Client: The target is the bacterial [ribosomal protein bS18]-alanine N-acetyltransferase.

Target sequence: MASDVQIRLMDIPDIDGVLDVEHDSFPTPWTREAFYNEITKNQYAYYLVAVDGEKVIGYCGLWVIVDSSHITNIAVHSSMRREGIGEALLHGSMEMARMLGAERISLEVRVSNEPAQAMYRKFGFENGGIRKQYYTDNQEDALVMWVKL

Starting minibinder sequence: RLDFEIEKEFKKIGRTTGVDEDELEEEKEEFKKELEKYIKENPINEENKKELDKFIVKQLVKVLRAHGIDVSDYFGLLINIANYLAEVVVEEQ

Predicted starting complex, target first:
């Protein structure tokens, strides 16, 4: 992990920085209002940011319902990739899920995204199935992966 | 009004999950009973609506699991139904 990177809960002032990561990372980015509503109104959502000093360089979204959890997104700004930040966000979200009583955690990942899949397998995730044409930008299938916490 | 809205939301569950409405009847009646009991035992208002919402989500998880449905496929459905029904209960108080 790069020096001085911290993982912490997302708050309203972080939204602009999260939007920068979102627009860097995704062809169909969420809006400012969507993030605002998610972190202020969805009591099942727990969002983490990776910050380098004052700068948001990554985020991870987590939903927890009863004993199940799901990573909604995990993104690291392209300028900071391959410095262990994605792994730090994943670790933090798994710890958050454990503290909230989740017994498993799941996610979707593009079938073509071999580096992300390798990272998830390193953390114990296993293949759970395929969601056909899940990604609307190119109709790519999603691999569902999960692990017991 | 609450019973009618519960009927409507269970039809939505059936359509979304593919479970026949007849197969949901027992779970729906149990859901109604548990919710009525909770409301009777816990005064509901805007200050505790979030706790009611959580209770409703727990009951909906039981409904889905009774039919072998993976809850993680339907988080959004559960969140939306619970939020709506919690609002209906608050409006009726």

Consultant: All structures and binding outcomes discussed here are computed predictions, not measurements.

Client: Should R65W in the binder be considered a gain-of-binding variant?

Consultant: No, it is predicted to lose a great deal of binding. In the starting design, R65 on the binder's helix 3 forms a salt bridge with target D67 and a hydrogen bond with target S68. With tryptophan there, no reliable bound arrangement emerges, plausibly because a bulky, neutral ring cannot replace the charge pairing. The starting sequence remains the working design.

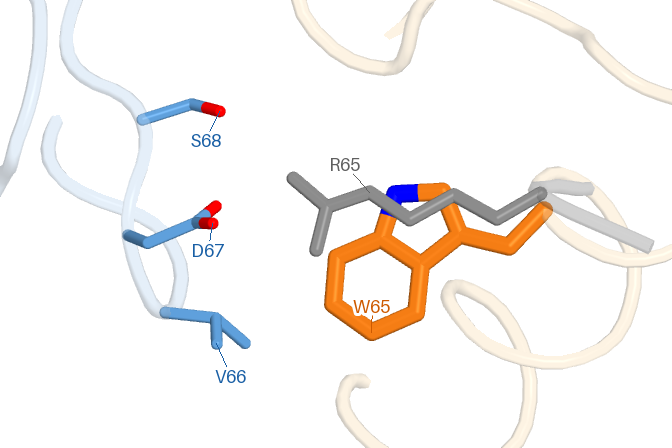
R65W beside target V66, D67 and S68, with the old side chain in gray, the new one in orange and target residues in blue. The close-ups each come from a single predicted structure, whose polar contacts are dashed; only those that persist from model to model count as bonds in the text.

Client: Is the F75M variant a stronger binder?

Consultant: Yes, it is predicted to be much stronger. On helix 4, phenylalanine and methionine both nestle against target W63, I65, S68, S69 and H70. Elsewhere, binder K54 gains a backbone hydrogen bond with target Y44, and binder I79 reaches target W63. The flexible methionine may fit this patch more easily than a rigid ring, letting the binder settle closer. F75M enters the working design.

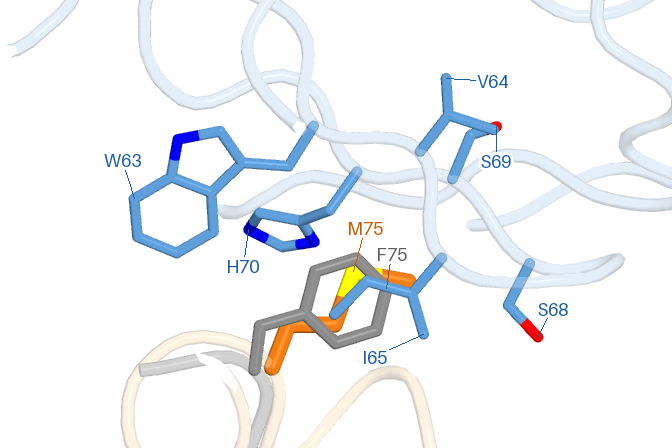
F75M among target W63, I65, S68, S69 and H70.

Client: True or false: relative to the working design, R65K would favor binding to the target.

Consultant: False; predicted binding is essentially unaffected. Lysine preserves the salt bridge that arginine makes with target D67, which suggests that a positive charge matters more here than the exact group carrying it. The working design keeps R65.

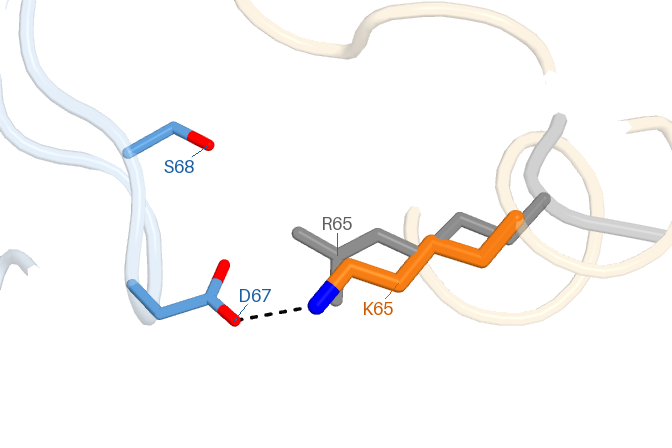
R65K next to target D67 and S68.

Client: Does the R65S variant outperform the working design at binding?

Consultant: No, it underperforms by a wide margin in the prediction. Arginine pairs with target D67, whereas the serine variant cannot be placed on the target with confidence. Serine is short and uncharged, so polarity alone seems a poor substitute for the salt bridge.

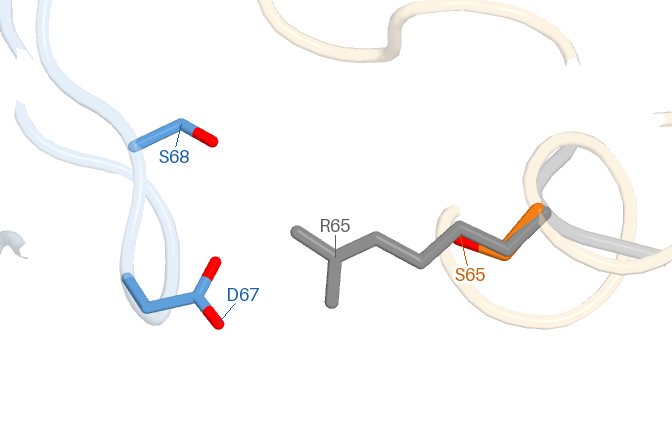
R65S laid onto the earlier design's pose, near target D67 and S68.

Client: Which better describes the R65E variant: a stronger binder than the working design, or a weaker one?

Consultant: A far weaker one, as modelled. No dependable complex is predicted, so the reason is an inference: glutamate would face target D67 with a like charge, turning arginine's attraction into repulsion. R65 stays.

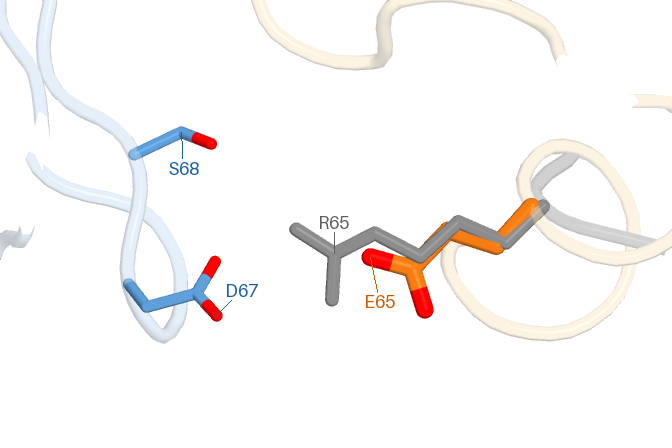
R65E superimposed on the earlier design's pose, with target D67 and S68.

Client: Does K54P impair binding to the target?

Consultant: Yes, predicted binding is severely impaired. Binder K54, in helix 3, lies against target Q43 and Y44 and has a backbone hydrogen bond with the latter. The proline variant has no trustworthy placement. Proline lacks the amide hydrogen that helical bonding needs and restricts the backbone, so it probably distorts this stretch. The edit is dropped.

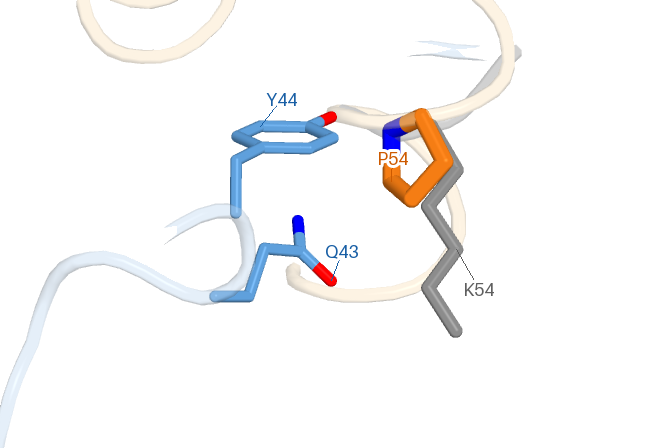
K54P laid onto the earlier design's pose, beside target Q43 and Y44.

Client: Should V57R be considered a gain-of-binding variant?

Consultant: No, a large loss of binding is expected. Binder V57, also in helix 3, rests against target Y44, and with arginine the binding arrangement becomes uncertain. A likely reason is the cost of crowding a long, charged side chain into a largely nonpolar contact, away from water. The working design is unchanged.

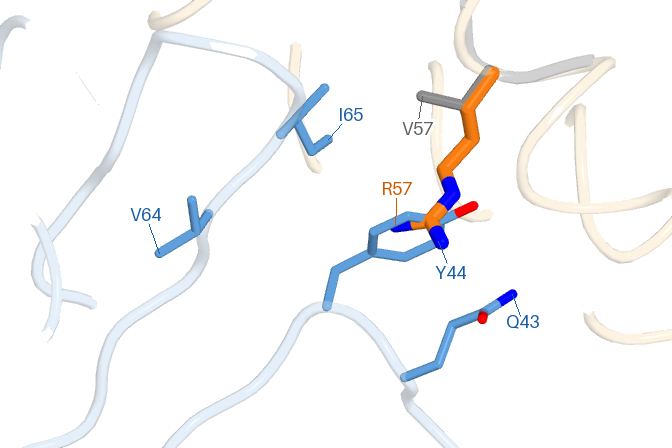
V57R overlaid on the earlier design's pose, with target Q43, Y44, V64 and I65.

Client: Is the V61M variant a stronger binder?

Consultant: No, it's predicted to be weaker. V61 on the binder's helix 3 only grazes target I65 and V66. Methionine makes fuller contact with both, and binder K58 now meets target V66, but binder D53 loses its backbone hydrogen bond with target Y44. The extra bulk may shift the helix, adding contact in one place at the expense of another. V61 is retained.

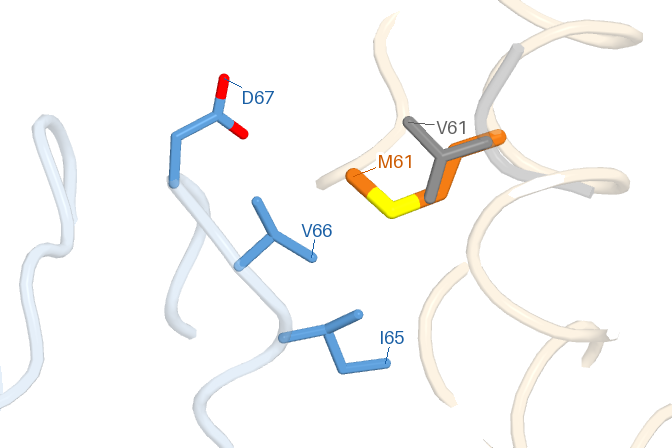
V61M near target I65, V66 and D67.

Client: True or false: relative to the working design, V57M would favor binding.

Consultant: True, predicted binding improves. Where valine touches only target Y44, methionine also extends to target I65, although binder K54 gives up its backbone hydrogen bond with Y44. A longer side chain that stays uncharged appears well suited to spanning these aromatic and aliphatic surfaces. V57M joins F75M in the working design.

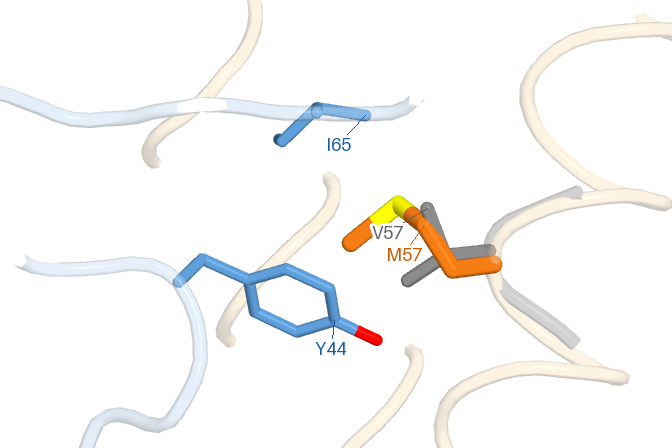
V57M with target Y44 and I65.

Client: Does the M57L variant outperform the working design at binding?

Consultant: No, it is computed to underperform badly. Leucine touches target Y44 and I65 just as methionine does, and binder K54 even gains contact with Y44, so the contacts don't explain the drop. Perhaps branched leucine fits the space less comfortably than slender methionine. M57 stays.

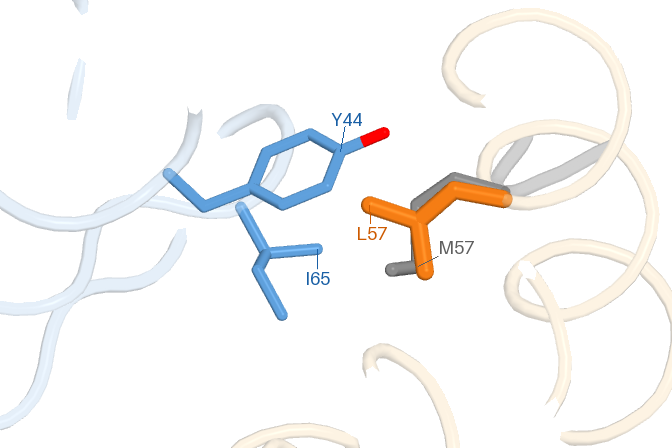
M57L beside target Y44 and I65.

Client: Which better describes K54Q: a stronger binder than the working design, or a weaker one?

Consultant: Neither; it is predicted to bind about equally. Lysine leans against target Q43, while glutamine hydrogen-bonds to it. The positive charge at binder position 54 therefore looks dispensable, consistent with proline's trouble arising in the backbone. The working design keeps K54.

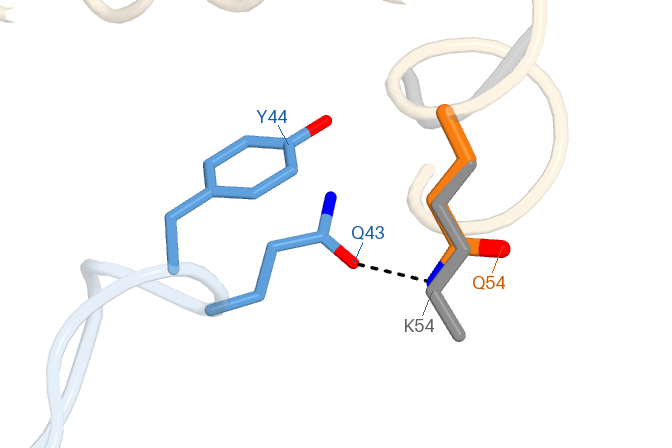
K54Q next to target Q43 and Y44.

Client: Does K50D impair binding?

Consultant: No; modelled binding is left intact. At this helix 3 position, lysine and aspartate both touch target Q43 and form a backbone hydrogen bond with it. Binder R65 also picks up a hydrogen bond to target S68, with no evident benefit. Tolerance of a reversed charge suggests that the Q43 contact depends little on the side chain. The edit is not carried forward.

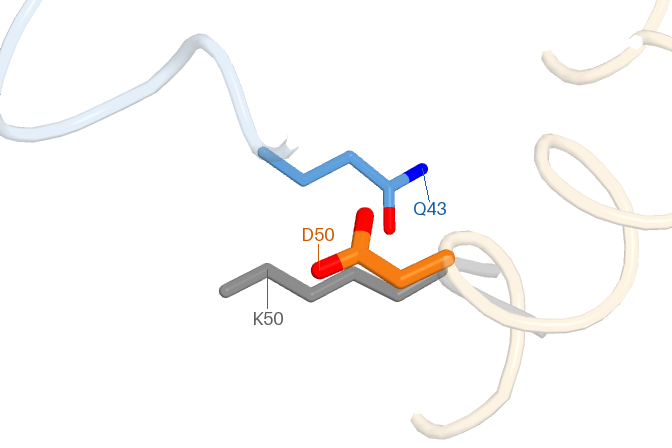
K50D alongside target Q43.

Client: Should K50R be considered a gain-of-binding variant?

Consultant: No, its predicted effect is neutral. Arginine keeps lysine's charge, its contact with target Q43 and the backbone hydrogen bond. Its larger charged group finds no new partner, which again points to a permissive position. K50 remains.

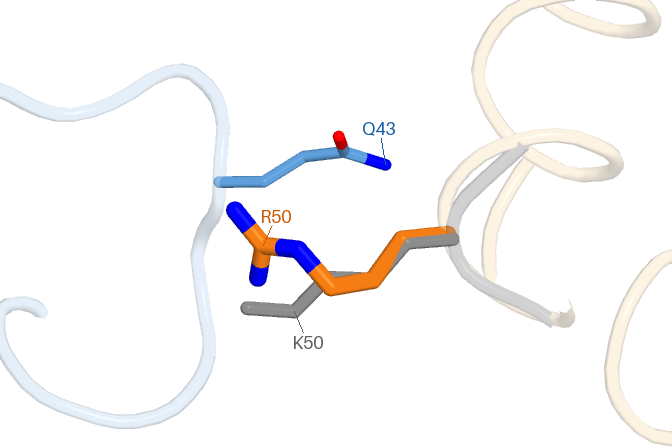
K50R alongside target Q43.

Client: Is the M75R variant a stronger binder?

Consultant: No, it's expected to be much weaker. Arginine retains methionine's contacts with target W63, I65 and H70 and adds hydrogen bonds to target H70 and S106, but no longer lies against S68 and S69. Target R104 also loses its salt bridge with binder D70 and its hydrogen bond with binder S72. The new bonds apparently cannot repay those losses, and a positive charge may be unwelcome in a partly nonpolar site near R104. M75 is kept.

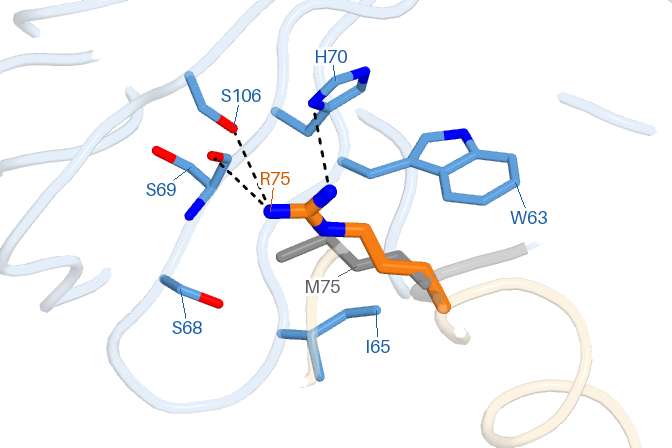
M75R among target W63, I65, S68, S69, H70 and S106.

Client: True or false: relative to the working design, D53E would favor binding.

Consultant: False; it is predicted to disfavor binding strongly. Binder D53, in helix 3, hydrogen-bonds to target Q43 and Y44, and also sits against Y44 with a backbone hydrogen bond to it. Glutamate preserves all of this except the side-chain bond to Y44. Since the charge is unchanged, the likely problem is length: an extra methylene can carry the carboxylate out of position. D53 stays.

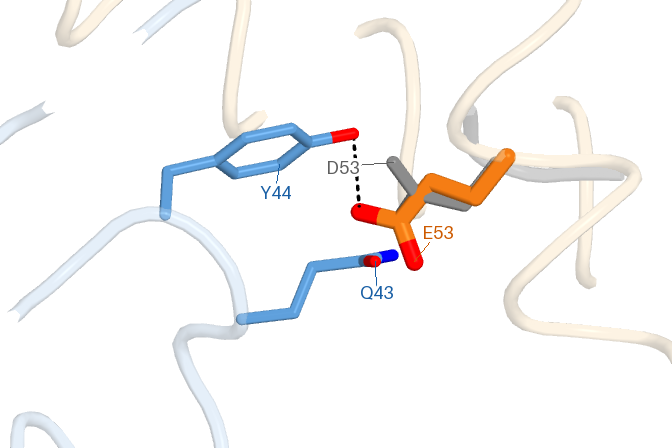
D53E with target Q43 and Y44.

Client: Does the I79Y variant outperform the working design at binding?

Consultant: No, it underperforms in the prediction. I79, on the binder's helix 4, contacts target N42, Y44, W63 and I65. Tyrosine loses I65, and binder D53 no longer rests against target Y44. New contacts from binder V61 to target V66 and from binder V71 to target S68 don't compensate. The large ring may unsettle a junction that compact isoleucine fills neatly, and the edit is set aside.

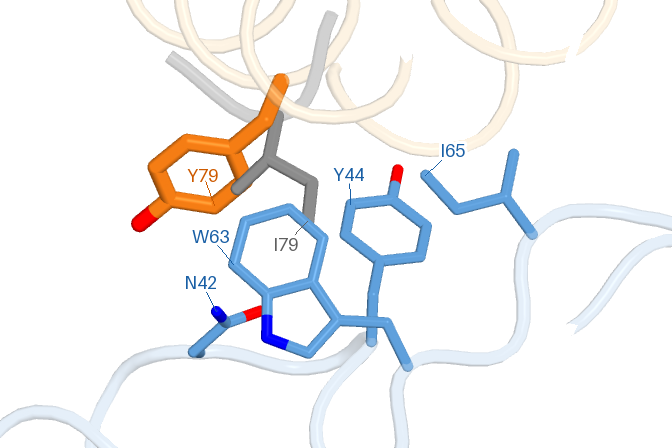
I79Y among target N42, Y44, W63 and I65.

Client: Is V61F better described as a stronger binder than the working design, or a weaker one?

Consultant: A weaker one, by prediction. Phenylalanine presses against target I65 and V66, which valine merely brushes. However, the backbone hydrogen bond between binder D53 and target Y44 disappears, as does the bond between binder S72 and target R104. Methionine here costs the same D53 bond, so bulk at position 61 seems to push the binder out of alignment. V61 stays.

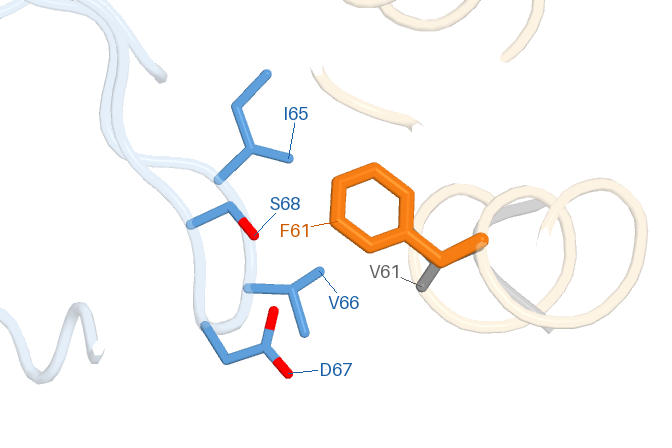
V61F near target I65, V66, D67 and S68.

Client: Which design comes out best overall?

Consultant: The one carrying V57M+F75M. It is predicted to bind far better than the starting design, and its interface is modelled with confidence.

Final sequence: RLDFEIEKEFKKIGRTTGVDEDELEEEKEEFKKELEKYIKENPINEENKKELDKFIMKQLVKVLRAHGIDVSDYMGLLINIANYLAEVVVEEQ

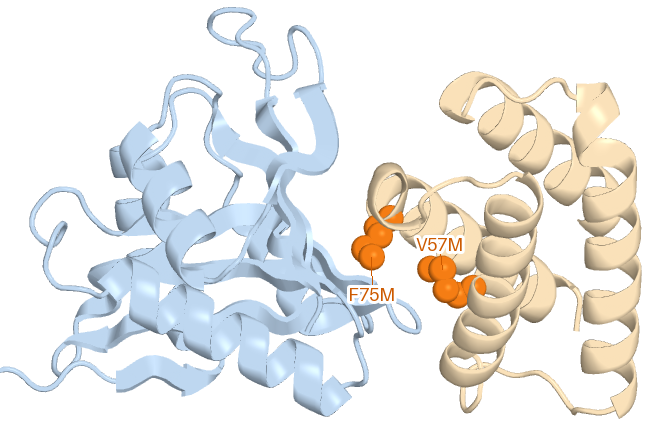
The whole final complex, with the target in pale blue, the binder in pale orange and the V57M+F75M side chains as orange spheres.

Client: What does this target want from a binder?

Consultant: The predictions favor a closely fitted nonpolar center over target Y44, W63 and I65. At binder position 75, methionine does much better than phenylalanine or arginine. At 57, methionine spans target Y44 and I65, and even leucine is no substitute. At 79, isoleucine is preferred to tyrosine.

Around that center, they favor specific polar partners: aspartate at binder position 53 for target Q43 and Y44, and arginine or lysine at binder position 65 for target D67. Binder D70 and S72 engage target R104, and binder D73 pairs with target R131, though no variant tests those positions directly. Binder positions 50 and 54, beside target Q43, accept the polar replacements tried.

The predictions argue against arginine at binder positions 57 and 75, proline at 54, a longer acid at 53, loss of the positive charge at 65, and added bulk at 61. Extra contact tends not to help predicted binding when it comes at the cost of the way D53 meets target Y44, or of the bonds to target R104.